# A nanobody against a helical face of a phosphohydrolase

The target is a metal dependent phosphohydrolase from Thermanaerovibrio acidaminovorans. The site lies mostly on helices, with a few loop residues, and mixes hydrophobic and charged side chains.

Target sequence: MNLQTSTPELDQSPWGAWRQSDPFRRYPVMWLLDGNTRLHSIRVMGIAVRIGRAAGLEGPRLETLSTAALLHDVGKVKVPEGVLLKGGVLNDHEKAMIQRHPVHSAEILSSEGFDPEVVEAVRHHHERFDGRGYPDGLSGNRIPLLSRIIALADSFDAMTSHRPYRRAMGVSQALGEIWHHRGDQFDPMLAELFVALFDERPLEGIPCDPHVPHRDLMHSVRVHREAC

Starting nanobody (VHH): QVQLQESGGGLVQPGGSLRLSCAASGSGGRINIMGWYRQDPGKGRELVALILYDGSTHYAGSVKGRFTISRDNAKNTVYLEMSSLKPEDTAVYYCNAAQLSREYELEQFWGQGTQVTVSS

The predicted pose of the binder on its target:
């Protein structure tokens, strides 16, 4: 599967910066994902960039984080739809199938020639700081920094977004869960940074851009922002 | 390497106030995260307050409304204004700072600690 048919440099037109901010134009592979996964990916990108900037990432490293966060779930195209969209409890086989998506994401992006740092970041975005995650069971600082950032953003969005089987948490409750799991699921310093960053200004910098063209994206962002 | 120097601890009566200061030197750049932790005798170190470079803050529930953290980015200095002090606030208070290393890892630094004692 060719998930990246073209990655041209920013053109010289006055609207180049605007086109740069439209993830669906730059990465057409995103259209292979269902609409909810695309919206999730855009929100995770916004949350991750805010964390990364607060942690001190700038320039190319912040762009690498942005790309990895946006594309972290691309491997879900390899998960059977009946498993991916199942309501209720997954059995062990179904869990194992979904748990392969970070490996699938890494394989897809590697075959498309993405920067190895992007590939490694998406591969490990479900590792846990305590080493009980997947796919490789990495722990602590052996987990790439960008993966540790994406894990926080991903978990926060998952907790604050409505699911077919579960209502979204409020922002305060989700921050409490992140705080409670600092040092086991999450990098403790990044988790503490995240809570400080979002406690006073929740959802600031998460894309609510009126230039996002798809109405479902705007509606889903507003539902997520309902906890704002 | 970042070095942290705390000051301002001491003995105070219940209901009193103290101001802790912590100056960072040797950073070579921006210190993104600064904070105060405390350690009761025989217990682990716990967060008291955290402040980010942009001024965003977070407080432990036990001190919220009584303590105020602030920072002076030009001086790389963090302050903790403690008011309405209680005997349970007695602890060694440690300054903490975190900075992105040249290897792009979030590296932490700790001060030596300053004793705060709240008793009659």
């Amino acid at each position: 599967m060719n998930l990246q048919t073209s990655t041209p440099e920013l053109d010289q037109s006055p609207w180049g910066a605007w086109r740069q901010s439209d993830p669906f134009r730059r990465y057409p592979v995103m259209w292979l994902l269902d609409g909810n996964t695309r919206l999730h990916s855009i929100r995770v990108m916004g949350i991750a960039v805010r964390i990364g900037r607060a942690a001190g990432l700038e320039g190319p490293r912040l762009e690498t984080l942005s790309t990895a966060a946006l594309l972290h779930d691309v491997g879900k195209v390899k998960v059977p739809e009946g498993v991916l969209l199942k309501g209720g409890v997954l059995n062990d086989h179904e869990k194992a199938m979904i748990q392969r998506h970070p490996v699938h994401s890494a394989e897809i992006l590697s075959s498309e020639g993405f920067d190895p740092e992007v590939v490694e970041a998406v591969r490990h975005h479900h590792e846990r700081f305590d080493g009980r995650g997947y796919p490789d069971g990495l722990s602590g600082n052996r987990i790439p920094l960008l993966s540790r950032i994406i894990a926080l953003a991903d978990s926060f969005d998952a907790m604050t977004s409505h699911r077919p089987y579960r209502r979204a948490m409020g922002v305060s409750q989700a921050l409490g869960e992140i705080w409670h799991h600092r040092g086991d699921q999450f990098d403790p310093m990044l988790a503490e940074l995240f809570v400080a960053l979002f406690d006073e200004r929740p959802l600031e910098g998460i894309p609510c851009d009126p230039h996002v063209p798809h109405r479902d994206l705007m509606h889903s962002v507003r539902v997520h922002r309902e906890a704002c | 390497q970042v070095q942290l120097q705390e000051s301002g601890g001491g003995l105070v009566q219940p209901g009193g106030s103290l101001r802790l200061s912590c100056a960072a030197s040797g950073s070579g750049g921006r210190i993104n995260i600064m904070g105060w932790y405390r350690q009761d005798p025989g217990k682990g170190r716990e967060l008291v307050a955290l402040i980010l470079y942009d001024g965003s803050t977070h407080y432990a529930g036990s001190v919220k409304g009584r303590f105020t953290i602030s920072r002076d980015n030009a001086k790389n200095t963090v302050y903790l204004e403690m008011s309405s002090l209680k005997p349970e606030d007695t602890a060694v208070y440690y300054c903490n700072a975190a900075q992105l290393s040249r290897e792009y890892e979030l590296e932490q630094f700790w001060g030596q600690g300053t004793q705060v004692t709240v008793s009659s």

All structures and outcomes here are computed, and none has been confirmed by experiment. Numbering runs sequentially along each chain, without an antibody scheme. Each round changes the reference, meaning the best nanobody so far.

## CDR1 and the end of CDR3

Problem: Is the nanobody predicted to bind better with Arg30Lys + Gln108Arg?

Solution: Yes, better, and both changes enter the reference. Binder Arg108 rests against target Met189, as the glutamine does, and adds a salt bridge to target Glu192. Binder Lys30 grazes target Gly56, where arginine has no steady partner. Elsewhere, binder Asn32 gains a hydrogen bond to the backbone of target Ala55, while binder Ile33 and Ala98 leave Met189. The salt bridge is a plausible cause, but the changes are not tested separately.

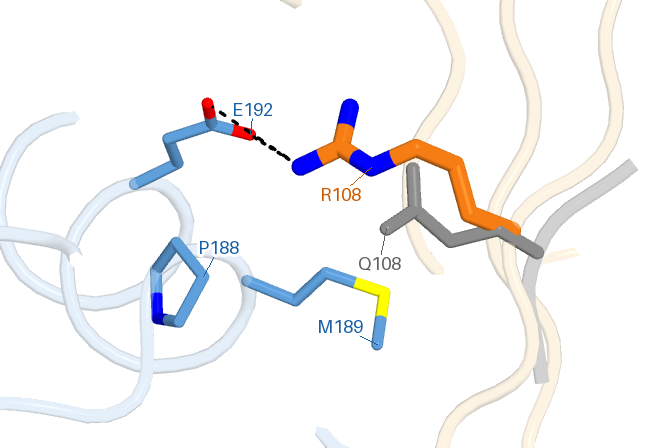
Gln108Arg beside target Pro188, Met189 and Glu192, with the old side chain gray, the new one orange and target residues blue. Each close-up shows one of several predicted models, with close polar atoms joined by dashes; the text follows the consensus of the predictions, so the two can differ.

Problem: Is Asn32Gly + Arg108Gln an upgrade?

Solution: No, a large predicted downgrade, so the reference stays. Binder Asn32 hydrogen-bonds to the backbone of target Ala54 and Ala55, and binder Arg108 pairs with target Glu192. The variant cannot be placed reliably. Losing the side chain at 32, the charge at 108, or both may be responsible.

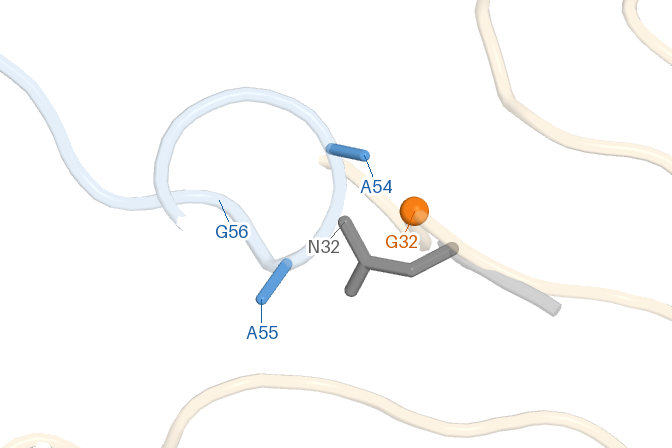
Asn32Gly beside target Ala54, Ala55 and Gly56.

## CDR2 and the middle of CDR3

Problem: What does His58Arg do to the modelled strength of the complex?

Solution: It weakens it greatly and is dropped. Binder His58 lies against target Trp179, Val195 and Ala196 and hydrogen-bonds to target Asp199. With arginine, no trustworthy pose emerges. A compact ring probably suits this largely hydrophobic patch better than a long, charged chain.

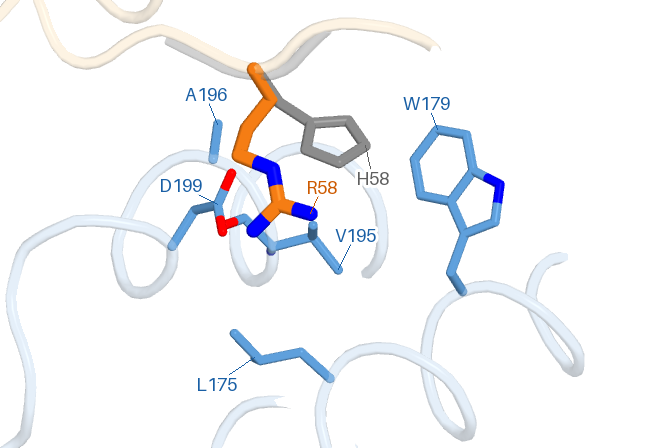
His58Arg laid onto the earlier pose, near target Trp179, Val195, Ala196 and Asp199.

Problem: Does predicted binding improve with Glu105Asp + Arg108Gln?

Solution: No, it is far worse, and neither change is kept. In the reference, binder Glu105 forms a salt bridge with target Arg148, and binder Arg108 with target Glu192. The variant's placement is uncertain. Glutamine lacks the charge and the shorter aspartate may lack the reach, so both bridges could suffer.

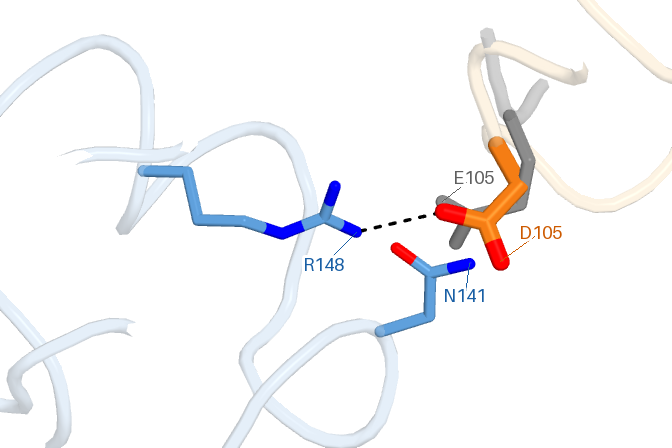
Glu105Asp beside target Asn141 and Arg148.

Problem: Does Leu100Phe count as an upgrade?

Solution: No, it is a steep downgrade in the prediction, and leucine stays. Binder Leu100 sits against target Gly56 and Leu57, whereas phenylalanine meets target Ala55 and Leu145. Both are hydrophobic, so shape is the likely issue: the rigid ring may not fit against the loop.

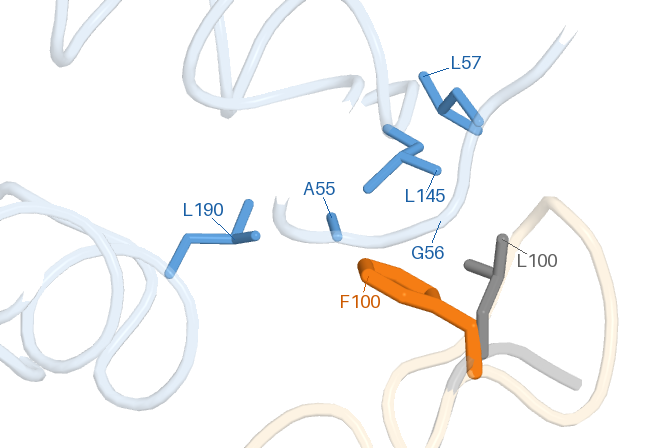
Leu100Phe among target Ala55, Gly56, Leu57 and Leu145.

Problem: How does Leu50Lys affect the computed strength of the complex?

Solution: It weakens it sharply, leaving the reference unchanged. Binder Leu50 leans on target Glu192, while the lysine variant has no dependable pose. Although lysine could in principle pair with that glutamate, burying its charge may cost more than pairing returns.

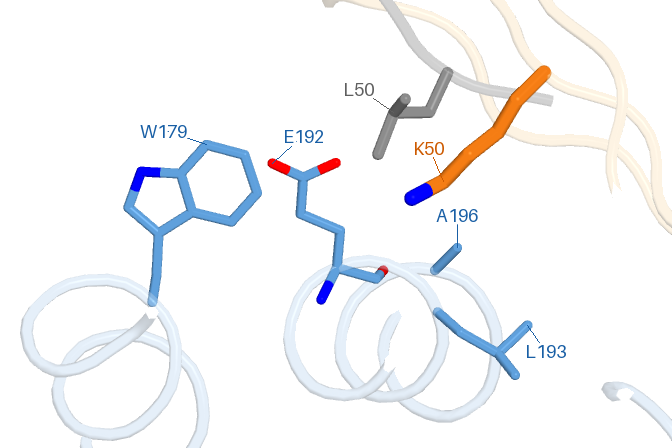
Leu50Lys near target Trp179, Glu192, Leu193 and Ala196.

Problem: Is the nanobody expected to bind better with Tyr104Gly?

Solution: Yes, better, and Gly104 joins the reference. The binder's tyrosine lies against target Leu57 and Arg61. Glycine gives up that packing, and its backbone hydrogen-bonds to Arg61 instead. Its small size and flexibility may let the loop settle where this bond can form.

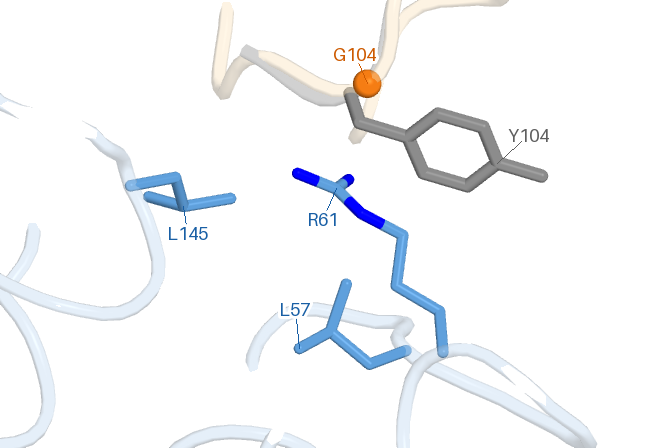
Tyr104Gly beside target Leu57, Arg61 and Leu145.

Problem: Is Asp54Leu + Glu105Val an upgrade?

Solution: No, a predicted downgrade, and both are discarded. Binder Val105 only brushes target Asn141, in place of the salt bridge to target Arg148, and binder Gly104 loses its bond to target Arg61. Binder Asp54 grazes target Leu197, while leucine finds no steady partner. The lost polar contacts in CDR3 seem the likelier cause, though either change could contribute.

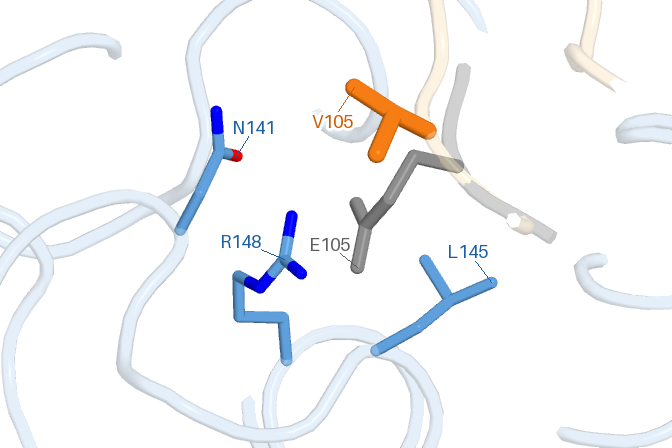
Glu105Val near target Asn141, Leu145 and Arg148.

## Along the target helix around Glu192

Problem: What does Glu107Ile + Arg108Phe do to the predicted strength of the complex?

Solution: It weakens it severely, so the reference holds. Binder Glu107 only skims target Met189, whereas binder Arg108 rests on it and pairs with target Glu192. The variant gives no reliable arrangement. Phenylalanine cannot form a salt bridge, which may explain part of the loss.

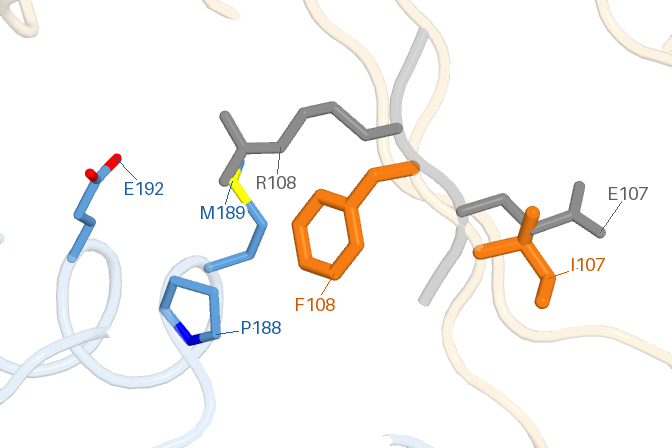
Glu107Ile + Arg108Phe beside target Pro188, Met189 and Glu192.

Problem: Is modelled binding better with Ser56Glu + Arg108Phe?

Solution: No, far worse, and the pair is set aside. Binder Phe108 keeps contact with target Met189 but loses the bridge to target Glu192. Binder Ser56 grazes target Ala196 and Leu197, and glutamate grazes only the latter. The pose shifts, making some new contacts but parting binder Leu47 from target Trp179 and binder Leu50 from Glu192. Both changes make the binder more negative, which may not suit this acidic helix.

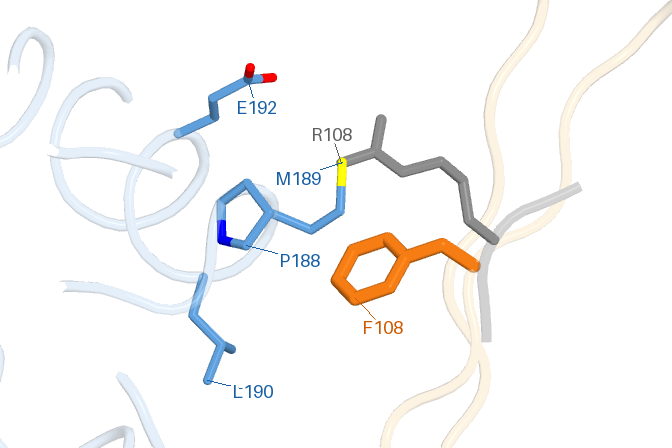
Arg108Phe near target Met189, Leu190 and Glu192.

Problem: Would Leu52Tyr be an upgrade?

Solution: No, the prediction is a major downgrade, so leucine remains. Binder Leu52 nestles among target Leu193, Ala196 and Leu197. The tyrosine variant cannot be positioned with confidence, and its larger ring and polar hydroxyl probably fit this hydrophobic patch poorly.

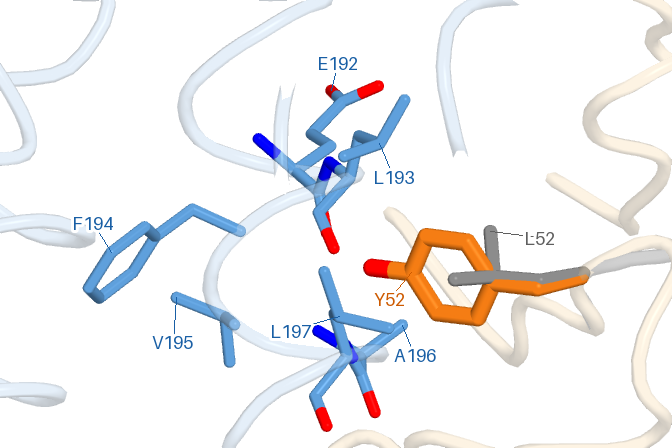
Leu52Tyr laid onto the earlier pose, near target Leu193, Ala196 and Leu197.

Problem: What happens to the computed strength of the complex with Leu50Pro + Ser56Tyr?

Solution: It falls a long way, and neither change carries forward. Binder Tyr56 presses against target Leu197, which serine only grazes. However, binder Pro50 trades leucine's packing against target Glu192 for a faint touch on target Ala196. Binder Leu47, Leu52 and Asn32 also lose contact with target Trp179, Ala196 and Ala54, respectively. Proline may distort the strand that supports the leucines.

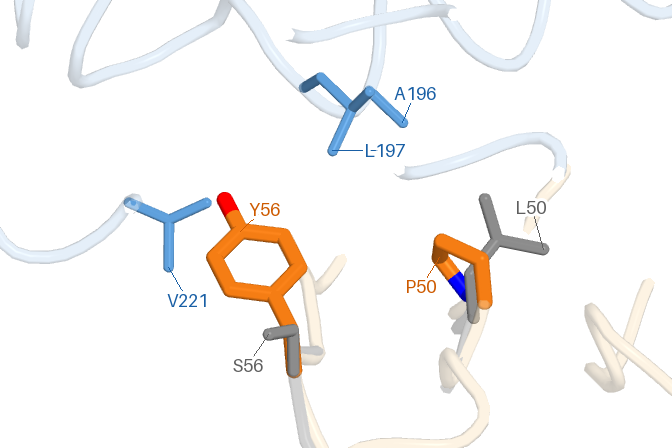
Leu50Pro + Ser56Tyr near target Ala196, Leu197 and Val221, with the old binder laid onto the new pose.

Problem: Is the nanobody predicted to bind better with Arg108Val?

Solution: No, far worse, and arginine stays. Binder Val108 still touches target Met189, but the bridge to target Glu192 is gone, as are hydrogen bonds from binder Asn32 and His58. New packing by binder Ile33, Tyr37 and Ala98 does not compensate. This lone change isolates position 108 and suggests that arginine's charge and reach matter.

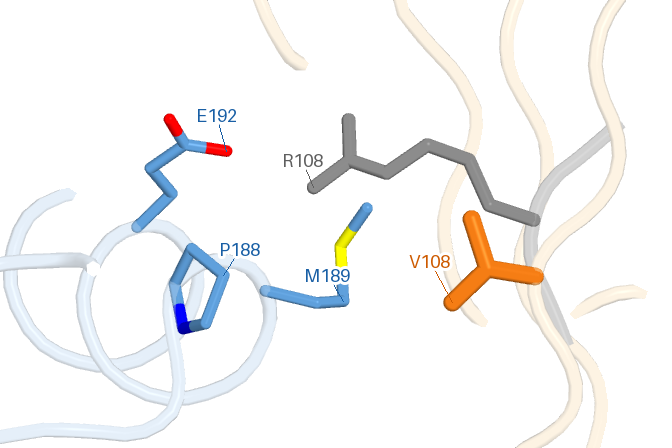
Arg108Val beside target Pro188, Met189 and Glu192.

## CDR1 against target Ala55

Problem: Is Asn32Val an upgrade?

Solution: Yes, a predicted upgrade, and it becomes the reference. Binder Val32 keeps asparagine's packing against target Ala55 but gives up the hydrogen bond to the backbone of target Ala54. The contacts alone do not explain the gain. A small hydrophobic side chain may simply be easier to bury against alanine.

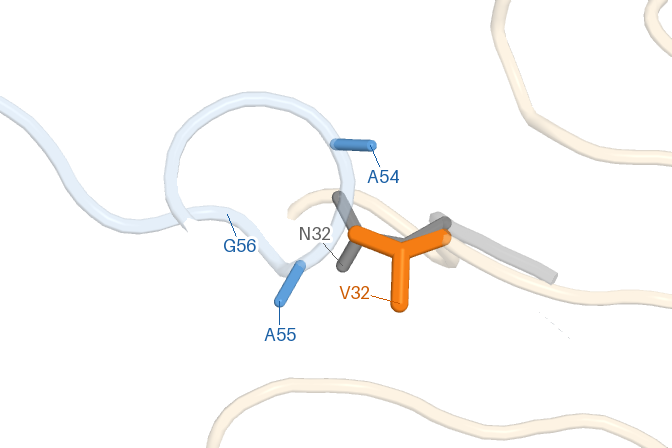
Asn32Val beside target Ala54, Ala55 and Gly56.

## The whole interface

The best design carries Arg30Lys + Asn32Val + Tyr104Gly + Gln108Arg. It is predicted to bind far better than the start, with a confidently modelled interface. In that model, binder Asp54 also forms a salt bridge with target Arg201, and binder His58 lacks its hydrogen bond to target Asp199.

Final sequence: QVQLQESGGGLVQPGGSLRLSCAASGSGGKIVIMGWYRQDPGKGRELVALILYDGSTHYAGSVKGRFTISRDNAKNTVYLEMSSLKPEDTAVYYCNAAQLSREGELERFWGQGTQVTVSS

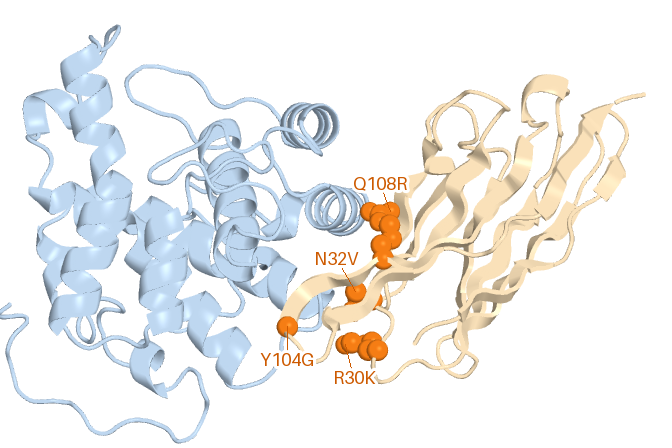
The final complex, with the target pale blue, the binder pale orange and side chains that differ from the start as orange spheres.

The predictions favor a binder with closely fitting leucines at 50, 52 and 100, and histidine at 58 against target Trp179, Val195 and Ala196. They also favor long, charged partners: arginine at 108 for target Glu192 and, on evidence from paired changes only, glutamate at 105 for target Arg148. Small residues suit the other two sites, with valine at 32 against target Ala55 and glycine at 104 offering its backbone to target Arg61. The predictions argue against larger aromatic rings at 52 or 100, long positive side chains at 50 or 58, removing the charge at 108 and, less certainly, proline at 50.